Researcher: The target is the thiol:disulfide interchange protein DsbD N-terminal domain-containing protein from the Bacteroidota/Chlorobiota group.

Target sequence: MQLLIVLLMVSFINLFPGNDKPKPVENKHVTFKASIVETSLKAGMTGTLQLTLTPTKGIHINLDPPMNVIMDSSASIGNVEKLTIPKNEKTGYLDASKPVTLKFKLAANVKPGKLNLKGTFTYFYCSDAEGWCNRFKQPIDVTVTVSK

Starting minibinder sequence: MDIFEKTEFDEENKIFRLKTKEAYSISEVEKEVEKYLKENGYKLADDDAMYLDMKERIWTYAIK

A model of the two together, with the target as the first chain:
Amino acid sequence: MQLLIVLLMVSFINLFPGNDKPKPVENKHVTFKASIVETSLKAGMTGTLQLTLTPTKGIHINLDPPMNVIMDSSASIGNVEKLTIPKNEKTGYLDASKPVTLKFKLAANVKPGKLNLKGTFTYFYCSDAEGWCNRFKQPIDVTVTVSK
Amino acid sequence: MDIFEKTEFDEENKIFRLKTKEAYSISEVEKEVEKYLKENGYKLADDDAMYLDMKERIWTYAIK
């Protein structure tokens, strides 16, 4: 006969049956590539950064909320323009067949050589069939060649 | 605007979870979550990780 009534210490029970940690190490659903259009740039000239997102089947990239790029501050970069974002007019999502582009201007006093540009590309992606959405902060790390 | 049906702070894992009253947009929820976190002494984590279960209306945010 079970006479020992163990006071069931209902310790902490997750109130939500879901993902406990929304901190992905890499985005398994969206492949990223960054490149500079120009093989080289002179000081003071404008370059173009291409940011390509390739979602896996059944994944789309939302444009609401809007994606954004924040480039790390650098004495070598003067101005950074607004993103040019290719929209699929039929779906309202990113047209992932085209890169997102960002124009930037090199400072007039930047020295020739290799210049590393870093930043963060933030976007939202969803699977309607599976019923979830996620945000990803993609590091940007590209090299531009500054010519004499 | 009161979008919160249920909230939970998981301090050990640095996670904030909420269930919303309705199916709000990501923009609407993020605005209210940032406000709520600030009022409670938190910020979204630097990696800004978030997850939405659309069927249950449960949102999970990394915080600091």

Modeller: All structures and binding effects here are computed predictions, not measurements.

Researcher: The first variant is Leu52→Met/Ile58→Leu. Binder Leu52 packs against target Cys133 and shares a backbone hydrogen bond with it, while binder Ile58 touches target Phe16. In which direction do the replacements push predicted binding?

Modeller: Downward, so the starting sequence remains the working design. No reliable bound arrangement emerges. Both replacements stay hydrophobic, which suggests that shape matters at one or both positions.

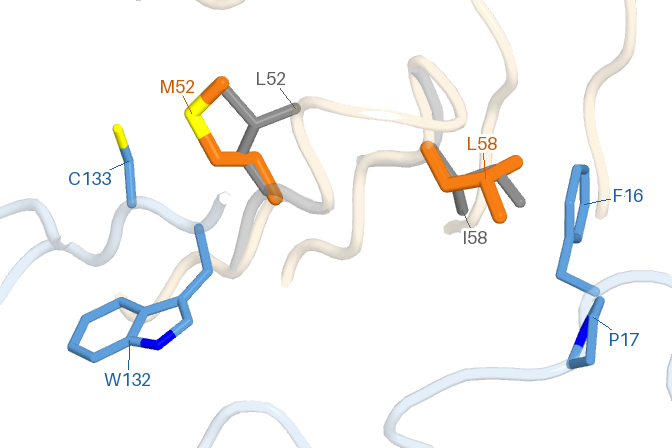
Leu52→Met/Ile58→Leu laid onto the earlier pose near target Phe16, Trp132 and Cys133, with old side chains gray, new ones orange and target residues blue. Only one of the repeated predictions is pictured each time, with dashes for its possible hydrogen bonds; the discussion ignores those that don't recur across predictions.

Researcher: In Lys19→His/Met50→Trp, the lysine grazes target Phe16 and the methionine lies against target Asn134 and Arg135. Is the predicted effect enhancing, neutral or detrimental?

Modeller: Strongly enhancing, and this becomes the working design. Binder His19 has no steady contact, but Trp50 covers target Phe124, Cys133, Asn134 and Arg135. The binder shifts: its Lys55 reaches target Gly131, its Ile26 leaves target Cys133, and its Glu30 loses a salt bridge to target Arg135. The broad aromatic ring probably buries more surface, though its effect is not isolated.

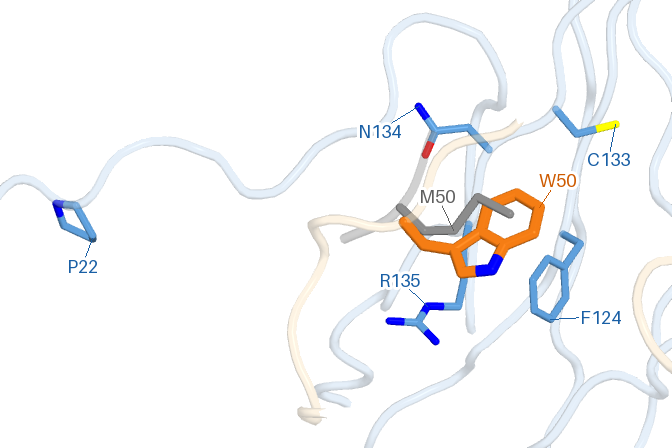
Met50→Trp beside target Phe124, Cys133, Asn134 and Arg135.

Researcher: Take Ile26→Val/Met54→Leu. The isoleucine rests on target Pro65 and Phe124. The methionine spans target Gly131, Trp132 and Cys133, with a backbone hydrogen bond to that glycine. Is binding predicted to stay intact?

Modeller: No, it is badly impaired, and the binder has no convincing placement. Valine is shorter than isoleucine, and leucine lacks methionine's flexible reach, so either could loosen the packing.

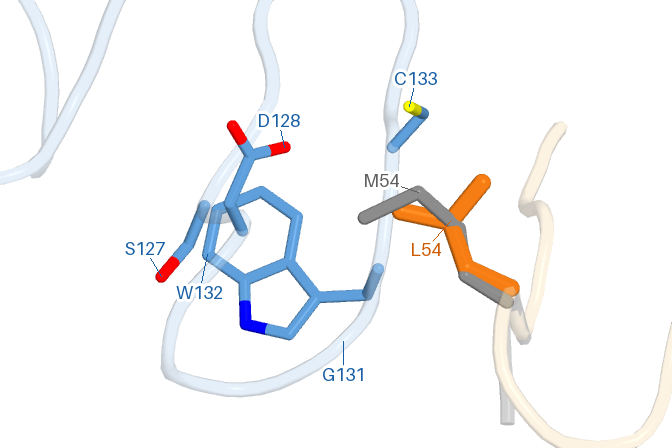
Met54→Leu near target Gly131, Trp132 and Cys133.

Researcher: With Ile26→Ser/Leu52→Tyr, the isoleucine on target Pro65 and Phe124 changes along with the leucine on target Cys133. Which way does predicted binding move?

Modeller: Down. Binder Ser26 touches target Asp64 and Pro65 but misses Phe124. Binder Tyr52 keeps the leucine's contacts, while Met54 trades target Cys133 for Cys126. Reduced hydrophobic cover may outweigh a new backbone hydrogen bond from binder Ser27 to target Asp64.

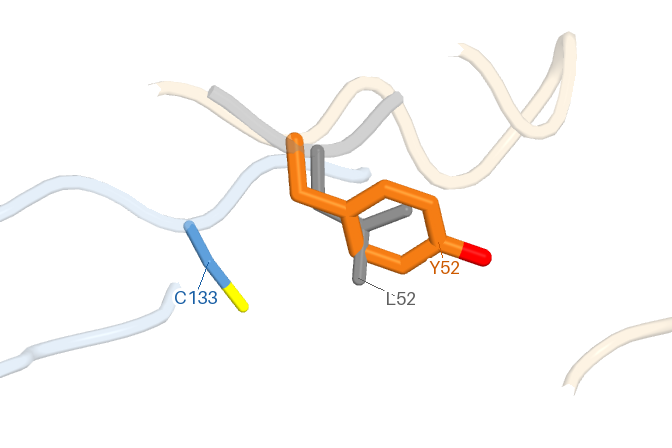
Leu52→Tyr beside target Cys133.

Researcher: In Asp47→Trp/Asp53→Ser, binder Asp47 has a backbone hydrogen bond to target Arg135, and Asp53 brushes target Gly131. How would you classify the predicted effect?

Modeller: Severely detrimental, with no dependable pose. Two negative charges disappear, and a bulky ring enters a loop facing positively charged target residues. Either change might be responsible.

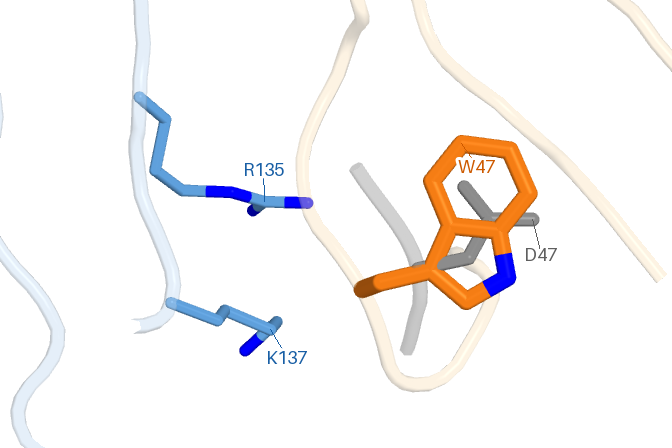
Asp47→Trp laid onto the earlier pose near target Arg135 and Lys137.

Researcher: Consider Met54→Leu/Lys55→Pro. Both old residues touch target Gly131, and the methionine also covers target Trp132 and Cys133. Does modelled binding survive?

Modeller: No, it falls sharply, and the complex is uncertain. Leucine at binder position 54 again accompanies a large loss, but proline could also distort the loop that hydrogen-bonds to target Gly131.

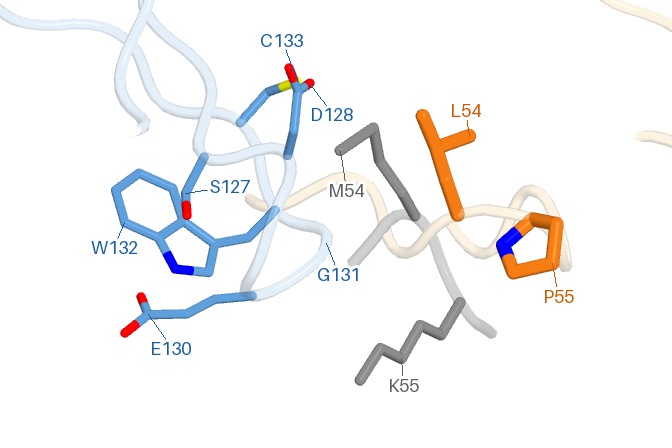
Met54→Leu/Lys55→Pro near target Gly131, Trp132 and Cys133.

Researcher: Where does Trp50→Asp/Lys55→Pro send predicted binding? The tryptophan covers target Phe124 and Cys133 through Arg135, and the lysine touches target Gly131.

Modeller: Far downward, without a credible docking position. Aspartate might seem suited to target Arg135, but it cannot replace a large nonpolar surface. The proline may contribute too.

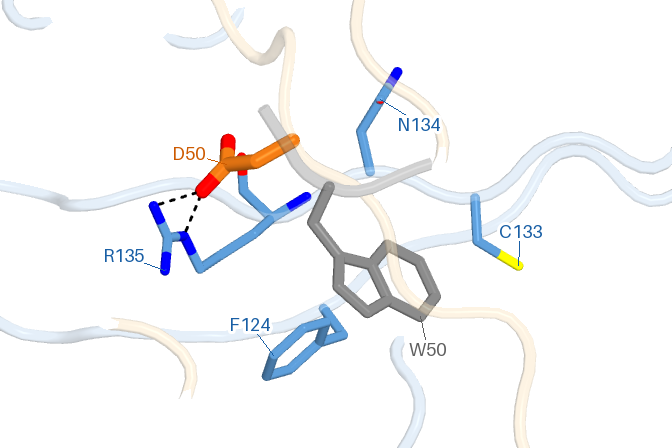
Trp50→Asp beside target Phe124, Cys133, Asn134 and Arg135.

Researcher: Leu52→Val/Asp53→Glu alters the binder strand where the leucine pairs with target Cys133 and the aspartate skims target Gly131. Is it predicted to help, hurt or do neither?

Modeller: To hurt greatly. No trustworthy pose is found. Charge is conserved, so side-chain length or branching may be the issue, with valine perhaps too short to pack well.

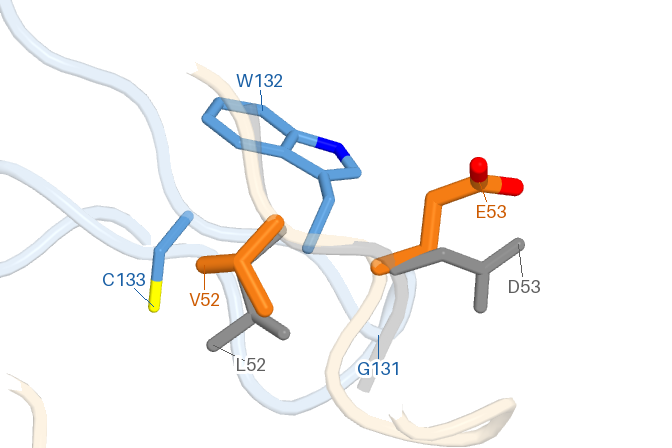
Leu52→Val/Asp53→Glu laid onto the earlier pose near target Gly131, Trp132 and Cys133.

Researcher: In Ser25→Gln/Asp48→Gly, both old loop residues make only glancing contact, the serine with target Asp64 and the aspartate with target Arg135 and Lys137. Does predicted binding hold?

Modeller: Yes, and it improves, making this the working design. Binder Gln25 still only grazes target Asp64, and Ile26 loses target Phe124, but Gly48 forms a backbone hydrogen bond to target Arg135. Glycine's flexibility may let the loop settle closer, although the two replacements cannot be separated.

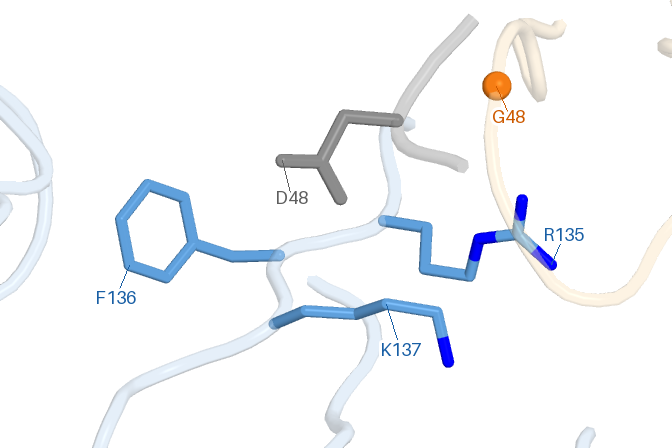
Asp48→Gly near target Arg135, Phe136 and Lys137.

Researcher: For Ile26→Pro/Asp46→Lys, the isoleucine sits on target Pro65 and the aspartate has a backbone hydrogen bond to target Lys137. What is the predicted direction?

Modeller: Steeply downward, with no clear binding arrangement. Proline removes a backbone hydrogen-bond donor from the binder's helix, and the new lysine may repel target Lys137.

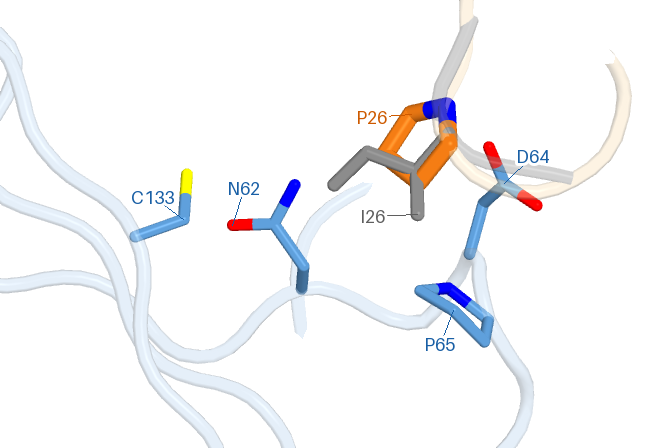
Ile26→Pro laid onto the earlier pose near target Asn62, Asp64 and Pro65.

Researcher: Gly48→Lys/Trp50→Met changes the glycine bonded to target Arg135 and the tryptophan, which now reaches target Pro65 as well as Phe124 and Cys133 through Arg135. Enhancing, neutral or detrimental in the model?

Modeller: Highly detrimental, and the placement is unreliable. Restoring methionine gives up the broad ring, while lysine brings positive charge close to target Arg135. Both plausibly cost something.

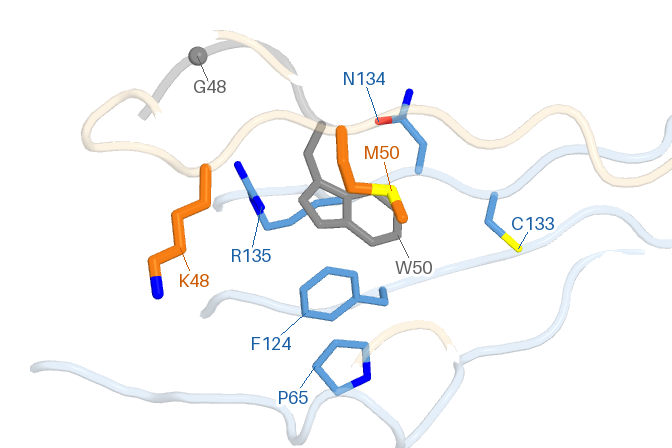
Gly48→Lys/Trp50→Met near target Pro65, Phe124, Cys133 and Arg135.

Researcher: In Ala49→Glu/Trp59→Tyr, the alanine has marginal contact with target Arg135, and the tryptophan has no steady target partner. Is binding expected to remain intact?

Modeller: Yes, and to improve, so the working design takes both. Binder Glu49 only brushes target Arg135, and Tyr59 makes no lasting contact. The contacts do not explain the gain, though longer-range attraction to the target's positive charges is possible.

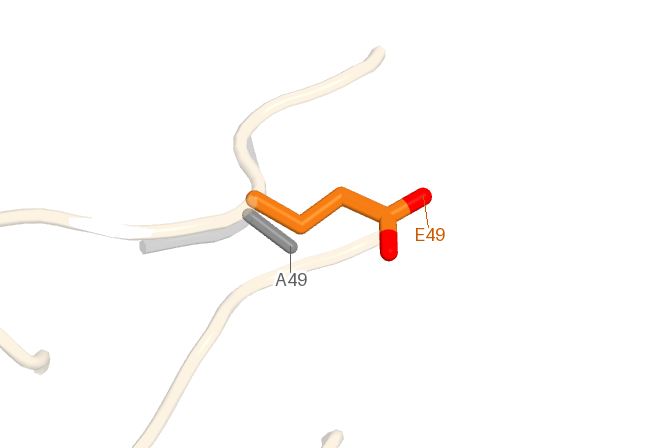
Ala49→Glu, with no target residue close enough to be drawn.

Researcher: How does Glu49→Asp/Trp50→Ile shift predicted binding? The glutamate skims target Arg135, and the tryptophan stretches across target Pro65, Phe124 and Cys133 through Arg135.

Modeller: Sharply downward. Binder Asp49 has no steady contact, Ile50 keeps only target Arg135, and Met54 loses target Trp132. New contacts around the binder's helix do not compensate. Being hydrophobic is apparently not enough at binder position 50.

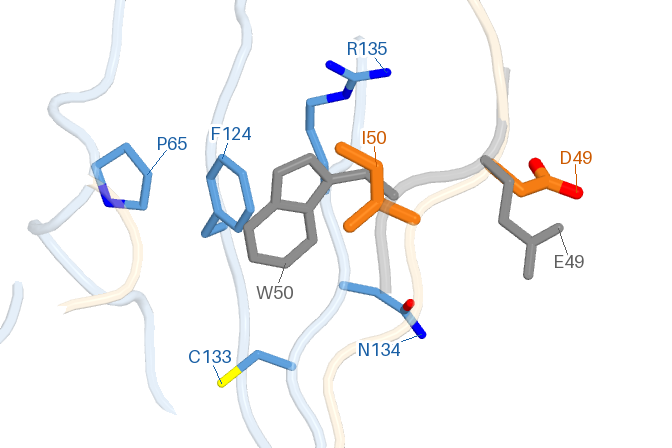
Glu49→Asp/Trp50→Ile near target Pro65, Phe124, Cys133 and Arg135.

Researcher: In Asp47→Asn/Tyr51→Gln, the aspartate now forms a salt bridge with target Lys23, and the tyrosine leans on target Trp132. Which category does the prediction fall into?

Modeller: Detrimental, by a wide margin. Binder Asn47 hydrogen-bonds to target Lys137 instead, and Gln51 merely grazes target Cys133 and Asn134. Binder Ile26 also loses target Asp64, and Trp50 loses target Pro65. Giving up both a charge pair and an aromatic contact probably explains the drop.

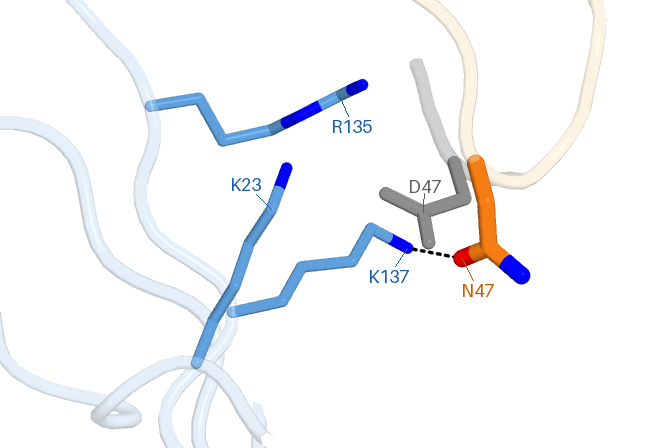
Asp47→Asn near target Lys23, Arg135 and Lys137.

Researcher: With Glu30→Ile/Gly48→Gln, the glutamate hardly reaches target Pro65, while the glycine has its backbone bond to target Arg135. Is modelled binding preserved?

Modeller: No, it is much weaker. Binder Ile30 packs on target Pro65, and Gln48 touches target Phe136 and Lys137, hydrogen-bonding to the latter's backbone. But the bond to target Arg135 goes, binder Trp50 leaves target Pro65, and binder Ile26 leaves target Asp64. The new contacts seem to displace more useful ones.

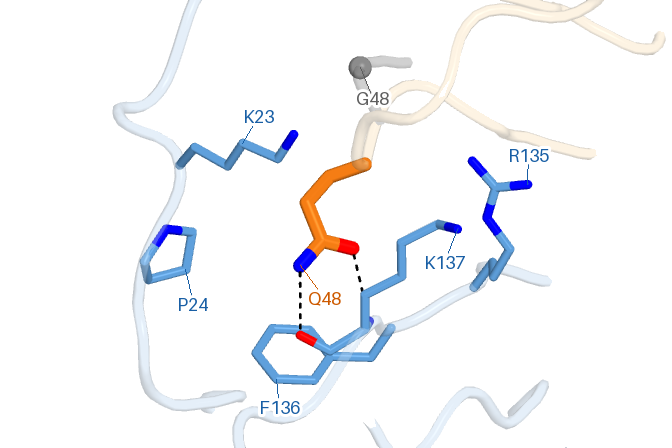
Gly48→Gln near target Arg135, Phe136 and Lys137, with the old binder laid onto the new pose.

Researcher: Leu52→Lys/Asp53→Ser replaces the leucine against target Cys133 and the aspartate at the edge of target Gly131. Does predicted binding rise or fall?

Modeller: It falls a long way, leaving no well-defined complex. Burying lysine's charge at a nonpolar contact would be costly, though the serine has appeared in another large loss and may share responsibility.

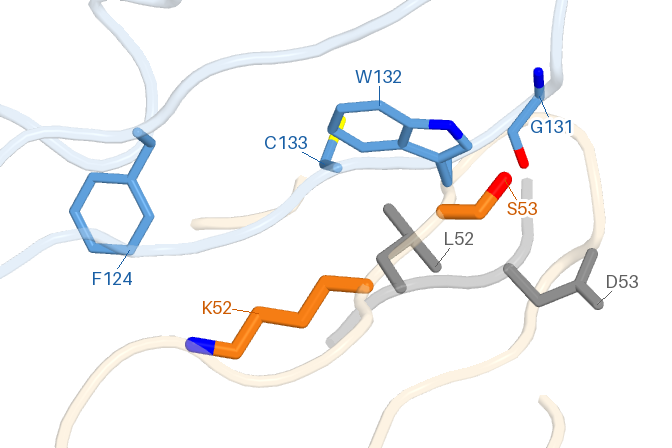
Leu52→Lys/Asp53→Ser laid onto the earlier pose near target Phe124, Gly131, Trp132 and Cys133.

Researcher: In Ser27→Asn/Leu52→Ile, the serine hydrogen-bonds to target Asp64 through both backbone and side chain, and the leucine pairs with target Cys133. How do you class the predicted effect?

Modeller: Detrimental. Binder Ile52 retains the leucine's contacts, and Asp47 gains target Lys137. Binder Asn27 still bonds to target Asp64, but the backbone bonds to it from binder positions 26 and 27 disappear. The larger asparagine may hold the helix away.

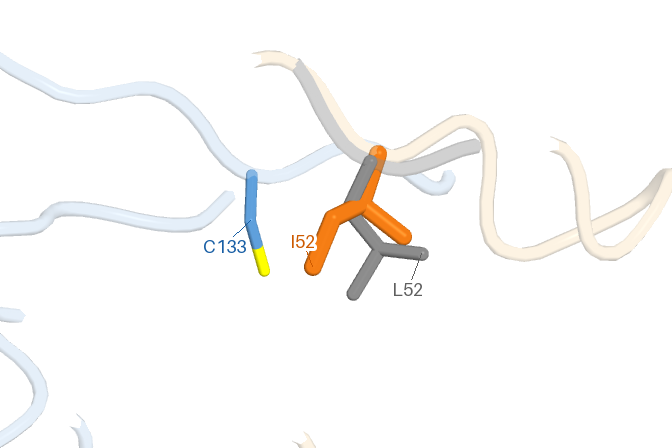
Leu52→Ile beside target Cys133.

Researcher: Asp46→Glu/Trp50→Ser changes the aspartate with a backbone bond to target Lys137 and the tryptophan covering target Pro65, Phe124 and Cys133 through Arg135. Does it leave predicted binding intact?

Modeller: No, it impairs it severely, and no secure pose remains. Glutamate keeps the charge, so shrinking the ring to a small polar group is the likelier cause.

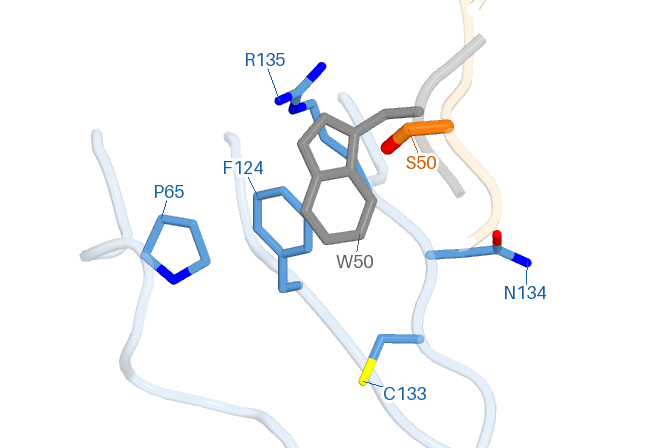
Trp50→Ser near target Pro65, Phe124, Cys133, Asn134 and Arg135.

Researcher: Which design is best overall?

Modeller: The working design, carrying Lys19→His/Ser25→Gln/Asp48→Gly/Ala49→Glu/Met50→Trp/Trp59→Tyr. It is predicted to bind far better than the start, with a confidently modelled interface.

Final sequence: MDIFEKTEFDEENKIFRLHTKEAYQISEVEKEVEKYLKENGYKLADDGEWYLDMKERIYTYAIK

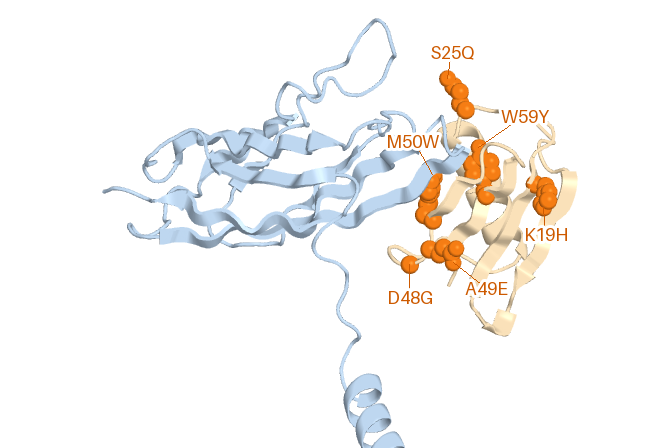
The whole final complex, with the target pale blue, the binder pale orange and side chains that differ from the start as orange spheres.

Researcher: What does this target want from a binder?

Modeller: The predictions favor a binder that lies along the target strand from Gly131 to Lys137, held by backbone hydrogen bonds from binder positions 46, 48, 52 and 54. The side chains they favor there are a broad aromatic, Trp50, over target Pro65, Phe124 and Cys133 through Arg135, then Tyr51 on target Trp132, Leu52 on target Cys133, and flexible Met54 across target Gly131 to Cys133.

On one flank, they favor hydrophobic Ile26 and small, polar Ser27 in the binder's helix, meeting target Pro65 and Asp64. On the other, they favor an acidic binder loop with glycine at position 48, facing target Lys23, Arg135 and Lys137.

Every variant came with paired replacements, so individual preferences are inferences. Still, the predictions argue against shrinking binder Trp50, putting lysine in that acidic loop, or placing proline at binder position 26 or 55. They also disfavor seemingly mild swaps of binder Leu52 and Met54, where exact shape appears to matter.